# A nanobody on the helical face of a Listeria IIA subunit

The surface covered by this nanobody was almost entirely helical, with a small nonpolar patch set among charged and polar side chains. It belonged to subunit IIA of the PTS lactose/cellobiose transporter from Listeria. All structures and binding effects described here were computed rather than measured, and they may be mistaken.

Target sequence: MEGTELQSFKIISSAGDASSLFLKAVQHAEKSEFAEAEACIEQANQSLREAHHVQTSLIQEEANGSSKELSLLLIHAQDHLMNAFVYSDLVKSVLNLYKRLDEK

Starting nanobody sequence: QVQLQESGGGLVQPGGSLRLSCAASGFWIDTGIMGWVRQAPGEGREWVSAINGRDGLTYYADSVKGRFTIARDNVKNTLYLLMDSLKSDDTAVYYCARVEIGKGLDIDDIDYWGQGTQVTVSS

Predicted starting complex, target first:
């Protein structure tokens, strides 16, 4: 069973990478580089899945009766994960807006 | 071609210090995850310390916290492990390890390994 600090490090690292890649996708869309934007989204989703896998393991450990102490680092890790999910939900709409701007 | 080359291991007395170095080529160490994994005799491999190249966040195993320091030199493209207050339990082969962006961080997910350097702490 992994310690909470390693789990937090994994979540922060993978969710942060996902958020950075989603931002890069938007930057590509601003330049009408839509194929590059889609590639960044695919990479971001890969990193997001890894972060979510660690979160799922935490939930399973708690359901199996293994309490974990809350820490500021673990709470911070959850913030990173939630931010990355928000980007994941919105990035396609942002790309579509830029595509529509190019059509005008 | 990715290569990781460790140096700095050796025999040391308890309470002593060592500095491990990992020279990297074929990629820049300020991307992905770089870290140190150790394998004690008869044991599995475990992360000792890691650093995220993007934001500099570090991880240390509980057994080494306060005694070991991970550091990097982006100009020399070199990762370090500064080991102080060494104990007999620190005796192991230490590997430099790299995980690419988008990969998991379990031991089985490590993309590249160095050849390892022996650290022996003998009383």

Residues were numbered sequentially along each chain, without an antibody numbering scheme. In the starting model, target F9 was surrounded by binder I33 from CDR1, A50, N52, L57 and Y59 from CDR2, and L105 from CDR3. Around this cluster, binder R54, K65 and D106 formed salt bridges with target D17, E5 and K10, respectively. Each variant carried one substitution in the nanobody and was compared with the current lead, initially the starting design.

## CDR2 beside target F9

Making L57T in the starting binder sent predicted binding sharply down. Binder L57, in CDR2, had rested against target F9 and I12, whereas the threonine variant could not be placed reliably on the target. Threonine is shorter and more polar than leucine, so it probably covered this nonpolar pair less well.

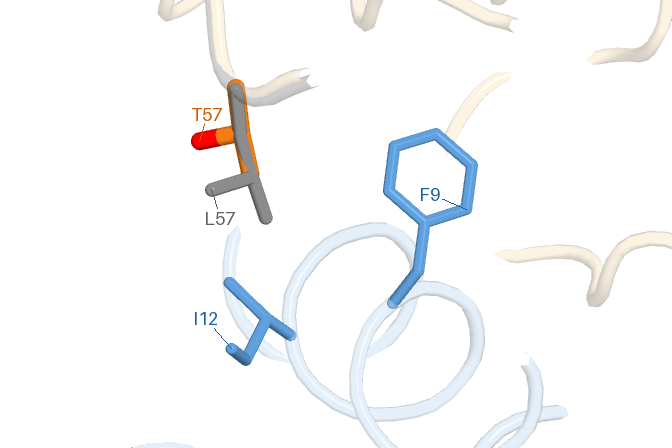
L57T overlaid on the earlier pose beside target F9 and I12, with the old side chain in gray, the new one in orange and target residues in blue. Here and below, any dashes link polar atoms that lie close in one sampled model; some don't hold up in repeat predictions, and the text doesn't count them.

Following I51V, the modelled complex showed severely impaired binding. Binder I51, also in CDR2, had only grazed target F9, yet the valine variant had no dependable binding pose. So marginal a contact did not explain a loss of this size.

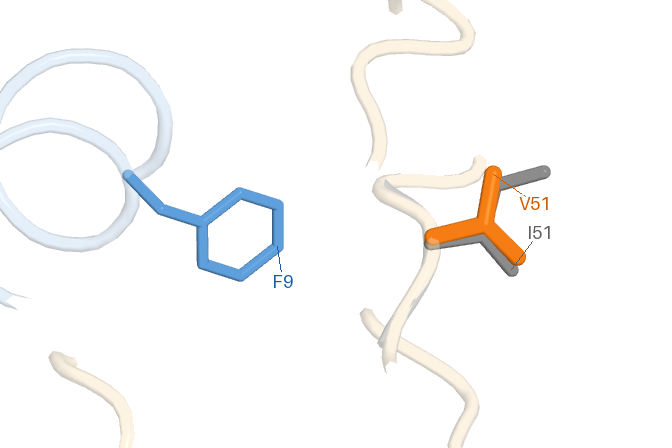
I51V superimposed on the earlier pose, next to target F9.

## The polar and charged rim

Modelling suggested that, upon G102N, the binder lost much of its affinity for the target. Binder G102, in CDR3, had lain just within reach of target Q46, S47 and E50, and with asparagine the arrangement of the complex became uncertain. Glycine fits tight spaces and allows unusual backbone angles, and the loop may have needed either property.

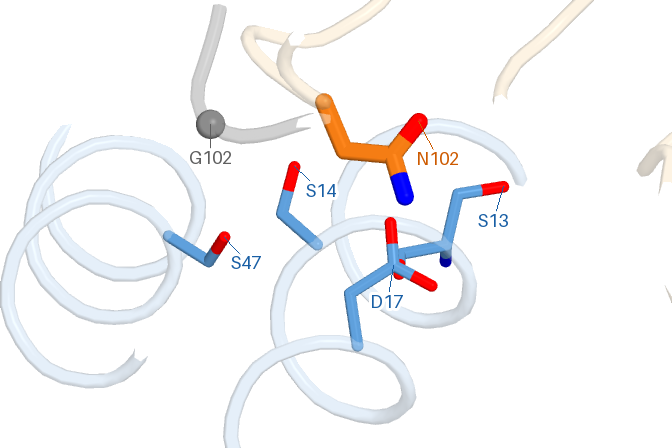
G102N laid onto the earlier pose, with target S13, S14, D17 and S47.

When R54S was made, computed binding fell steeply. Binder R54, in CDR2, had lain over target G16 and formed a salt bridge with D17, but no convincing complex emerged with serine. A short, neutral side chain presumably could neither cover the flat spot at the glycine nor balance the aspartate's charge.

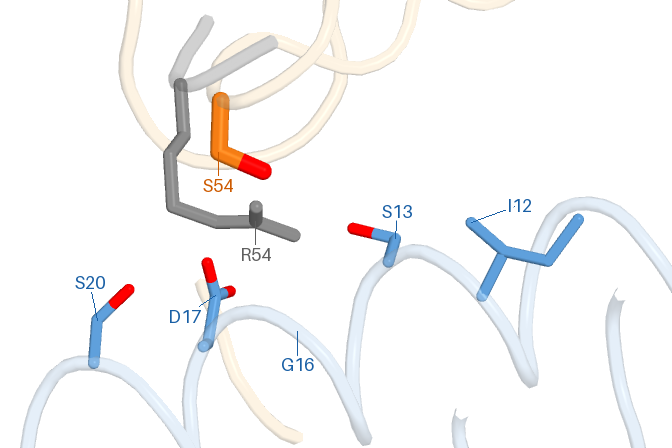
R54S with target I12, S13, G16, D17 and S20.

After R54I, the complex showed impaired binding in the prediction, though less markedly than with serine. This variant also lacked a trustworthy pose. Isoleucine offered nonpolar bulk but no positive charge, which suggested that bulk could not replace the pairing with target D17.

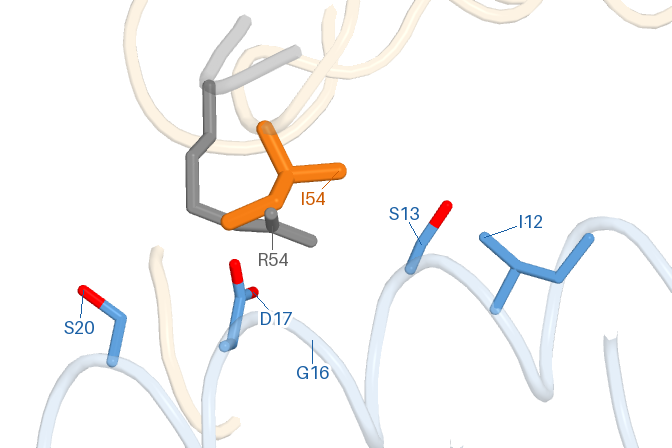
R54I with target I12, S13, G16, D17 and S20.

The calculations indicated that, upon D106R, the binder lost a great deal of affinity. Binder D106, in CDR3, had formed a salt bridge with target K10 while sitting near the like charge of target E2. The arginine variant could not be positioned with confidence. Although a positive charge might have suited E2, it would have repelled K10, apparently the more important partner. The starting design remained the current lead.

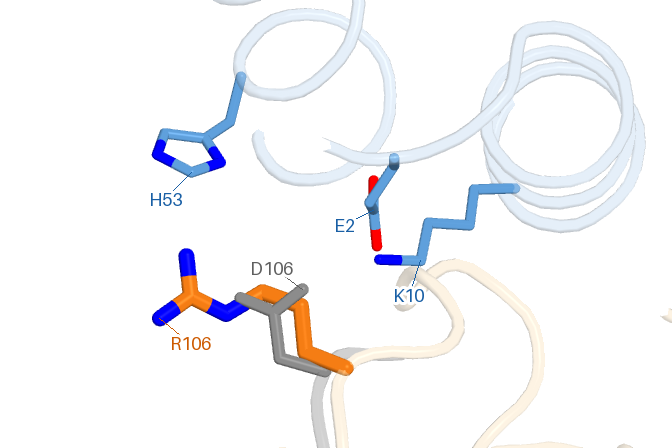
D106R overlaid on the earlier pose, with target E2, K10 and H53.

## The loops around target F9 and K10

With I33V in the binder, predicted binding went up. Binder I33, in CDR1, had packed against target F9, and valine did the same, so the contacts gave no clear reason for the gain. Valine keeps the branched, nonpolar character of isoleucine with one carbon fewer, and it may have fitted more easily beside the ring. This variant became the current lead.

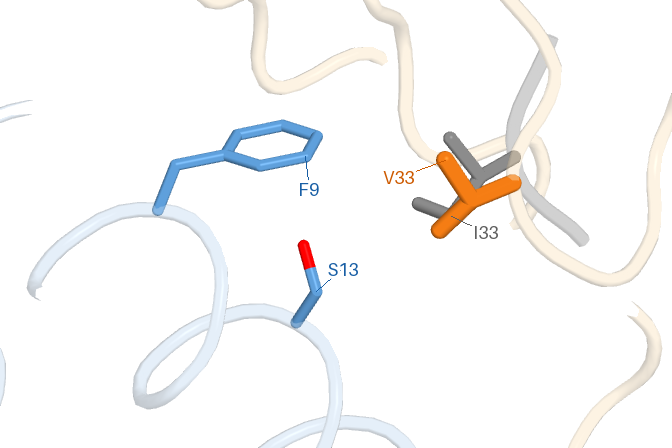
I33V beside target F9 and S13.

Following G104A, the computed complex showed greatly weakened binding. Binder G104, in CDR3, had made only glancing contact with target E50, and the alanine variant had no well-defined placement. The added methyl group may have crowded the interface or disfavored a backbone shape that glycine allowed.

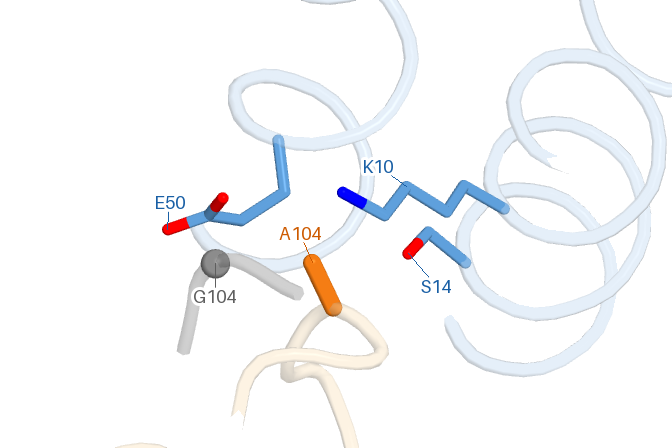
G104A with target K10, S14 and E50.

Modelling suggested that Y59R cost the binder much of its affinity. Binder Y59, in CDR2, had spread across target E5, L6 and F9, whereas arginine left the binding mode unresolved. A flexible, charged side chain probably could not reproduce the broad packing surface of the aromatic ring, even with the acidic E5 nearby.

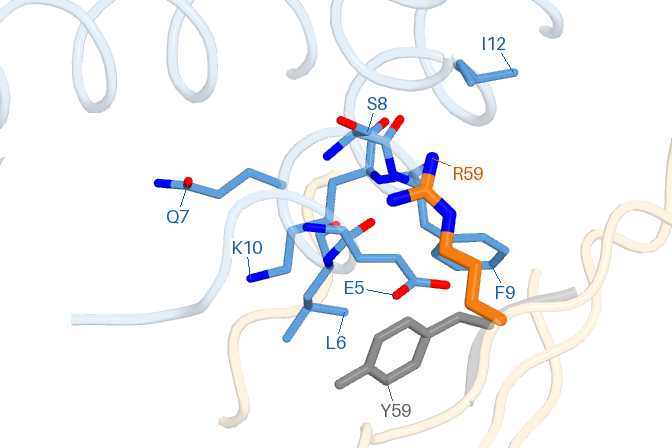
Y59R superimposed on the earlier pose, with target residues including E5, L6 and F9.

Making L105M raised predicted binding to the target. In the current lead, binder L105 of CDR3 had packed against target K10 but no longer against F9, and methionine reached both. Elsewhere in the loop, the backbone of binder G104 gained a hydrogen bond to target E50. The longer, unbranched side chain plausibly spanned the aromatic ring and the lysine's hydrocarbon stem while letting the loop settle. M105 joined V33 in the current lead.

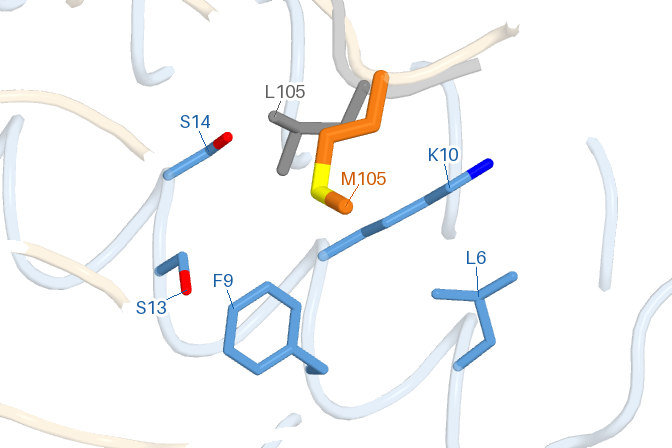
L105M with target L6, F9, K10, S13 and S14.

## Polar contacts at target D17 and S47

Following R54N, the modelled complex showed much poorer binding. Binder R54 had lain against target G16 and D17 and formed its salt bridge with the latter. Asparagine kept the G16 contact and hydrogen-bonded to target S20 and the backbone of S13, but the salt bridge disappeared, as did the packing of binder I101 against target Q43. Neutral hydrogen bonds seemed a poor exchange for the charge pair, consistent with the serine and isoleucine variants.

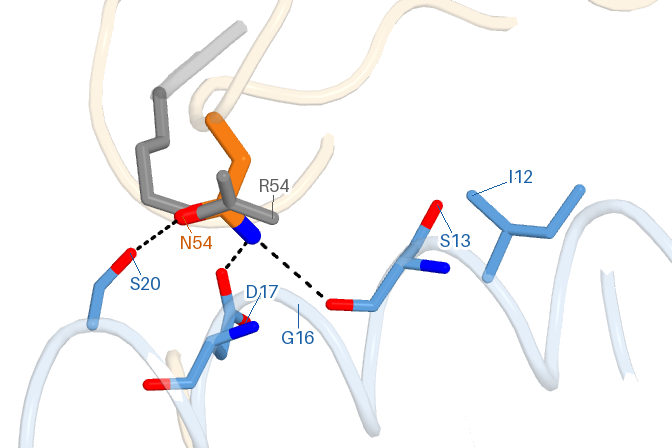
R54N with target I12, S13, G16, D17 and S20.

Upon G102P, the binder was predicted to suffer a large loss of affinity. In the current lead, the backbone of binder G102 had hydrogen-bonded to target S47, but no reliable pose was found with proline. Proline restricts the backbone and lacks an amide hydrogen. Taken with the asparagine result, this suggested that the loop relied on a small, flexible residue to approach the target.

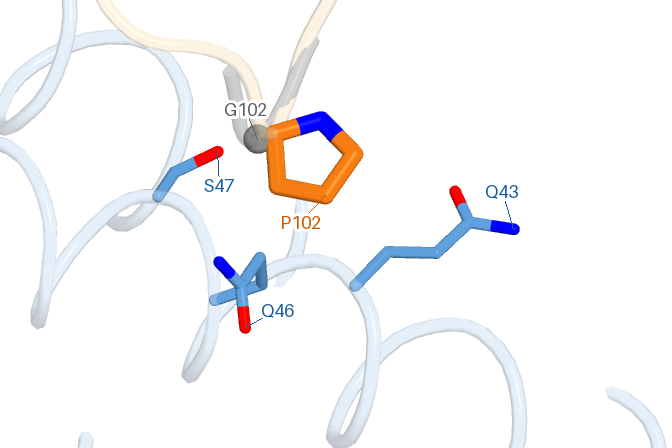
G102P with target Q43, Q46 and S47.

When N52Y was introduced, computed binding dropped sharply. Binder N52, in CDR2, had rested on target S13. Tyrosine packed against target F9, S13 and D17, hydrogen-bonded to the backbones of S13 and D17, and also bonded to the D17 side chain. Binder R54 gained a hydrogen bond to the backbone of target G16, binder L57 reached target L73, and the backbone of binder G102 bonded to target D17.

At the same time, binder R54 lost its packing and salt bridge with target D17, and binder I101 lost its contact with target Q43. The bulky ring appeared to have displaced the arginine from its partner, a loss that the added contacts may have been unable to offset.

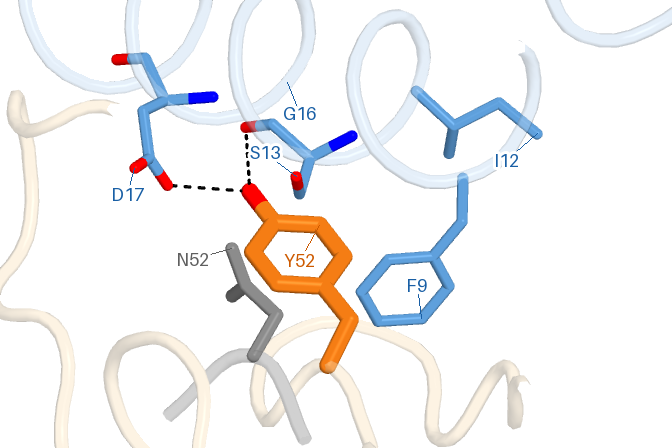
N52Y with target F9, I12, S13, G16 and D17.

## The nonpolar patch and its borders

Following A50I, the complex showed improved binding in the prediction. Binder A50, in CDR2, had packed against target F9, and isoleucine kept that contact with a larger side chain. Meanwhile, binder V33 ceased to pack against F9, and binder N52 against target S13. Isoleucine probably filled the space beside the ring more completely, taking over some of its neighbors' role. I50 was carried forward with V33 and M105 in the current lead.

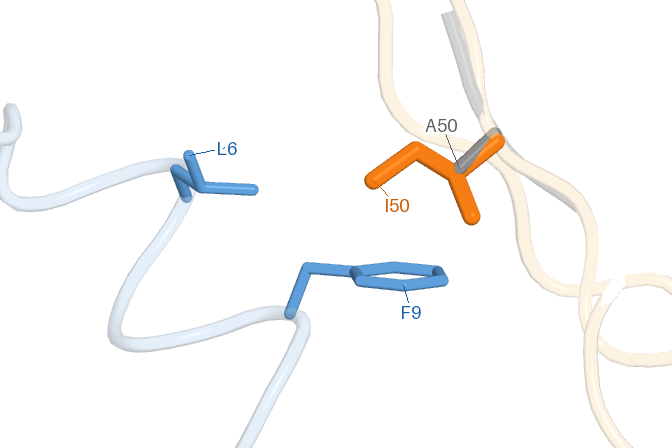
A50I beside target L6 and F9.

Modelling suggested that G102N, now made in this lead, again removed much of the binder's affinity. Binder G102 had held its backbone hydrogen bond to target S47, and the asparagine variant once more lacked a credible pose. The apparent preference for glycine had survived the substitutions made elsewhere.

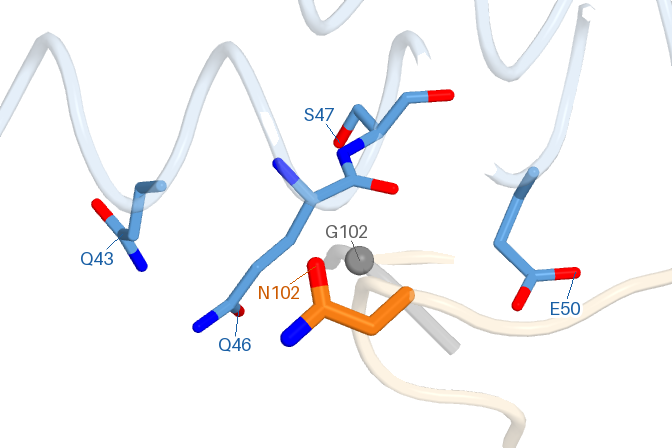
G102N laid onto the earlier pose, with target Q43, Q46, S47 and E50.

With T58V in the binder, predicted binding stayed about the same. Both threonine and valine at this CDR2 position only brushed target F9. The two are similar in size and shape, and exchanging a hydroxyl for a methyl group probably mattered little at the margin of the interface. The current lead kept T58.

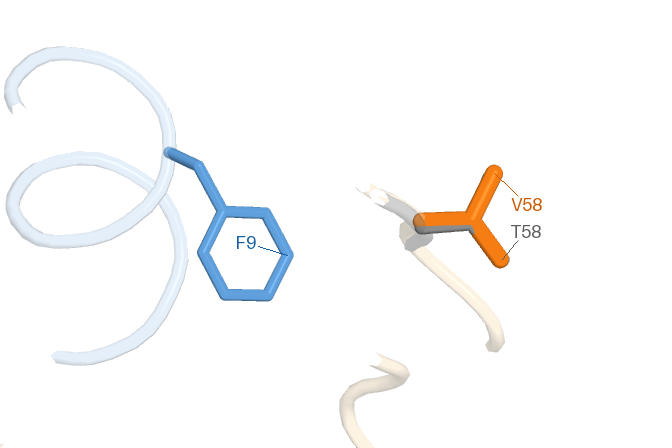
T58V near target F9.

After R54Y, the computed complex showed heavily impaired binding. Binder R54 had covered target G16 and D17 and paired with the aspartate's charge, while the tyrosine variant could not be seated with any certainty. Tyrosine is large and can donate a hydrogen bond, but like the other replacements at this position it is neutral, which was the likeliest common cause.

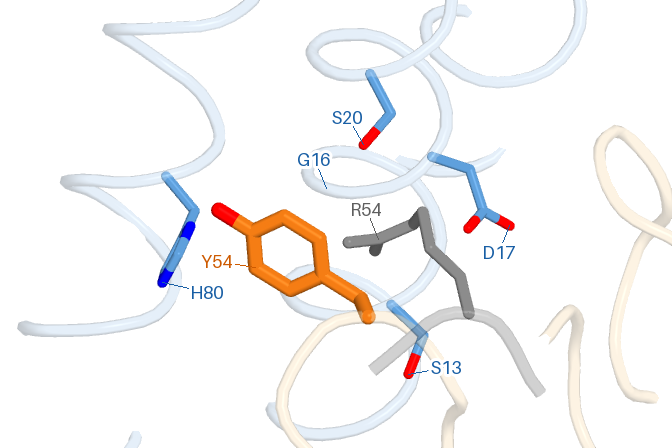
R54Y with target S13, G16, D17, S20 and H80.

## The interface as a whole

The best design of the series combined I33V, A50I and L105M. It ranked far above the start in predicted binding, and its interface was modelled with confidence.

Final nanobody sequence: QVQLQESGGGLVQPGGSLRLSCAASGFWIDTGVMGWVRQAPGEGREWVSIINGRDGLTYYADSVKGRFTIARDNVKNTLYLLMDSLKSDDTAVYYCARVEIGKGMDIDDIDYWGQGTQVTVSS

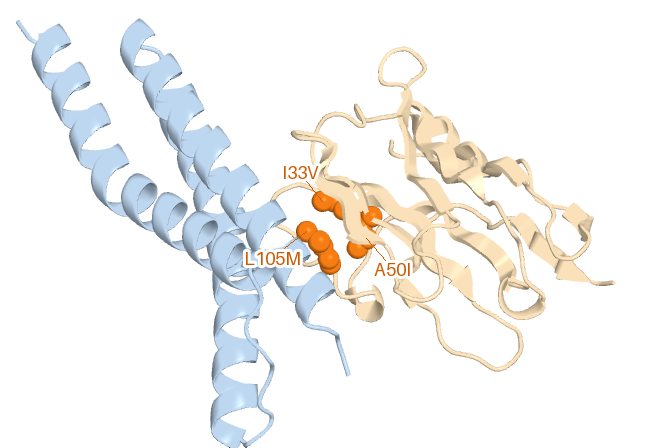
The whole final complex, with the target in pale blue, the binder in pale orange and the side chains of binder V33, I50 and M105 as orange spheres.

The predictions favored a well-fitted nonpolar enclosure for target F9. On the binder, this meant isoleucine at position 50, a leucine at 57 that also reached target I12, an aromatic ring at 59 extending over target E5 and L6, and a flexible methionine at 105 spanning target F9 and K10. The preferred size depended on the position, since a larger side chain was favored at 50 and a smaller one at 33.

Around that patch, the models favored arginine at binder position 54 for target D17 and aspartate at 106 for target K10. The compact binder N52 hydrogen-bonded to target S13 and D17 in the final model, and the salt bridge from binder K65 to target E5 persisted, although no variant tested it. Glycine was preferred at binder positions 102 and 104, where CDR3 approached target S47 and E50. The changes to avoid, according to the predictions, were neutral residues at 54, charge reversal at 106, side chains on those glycines, a bulky ring at 52, a short polar residue at 57, a charged one at 59, and even a modest shortening of binder I51.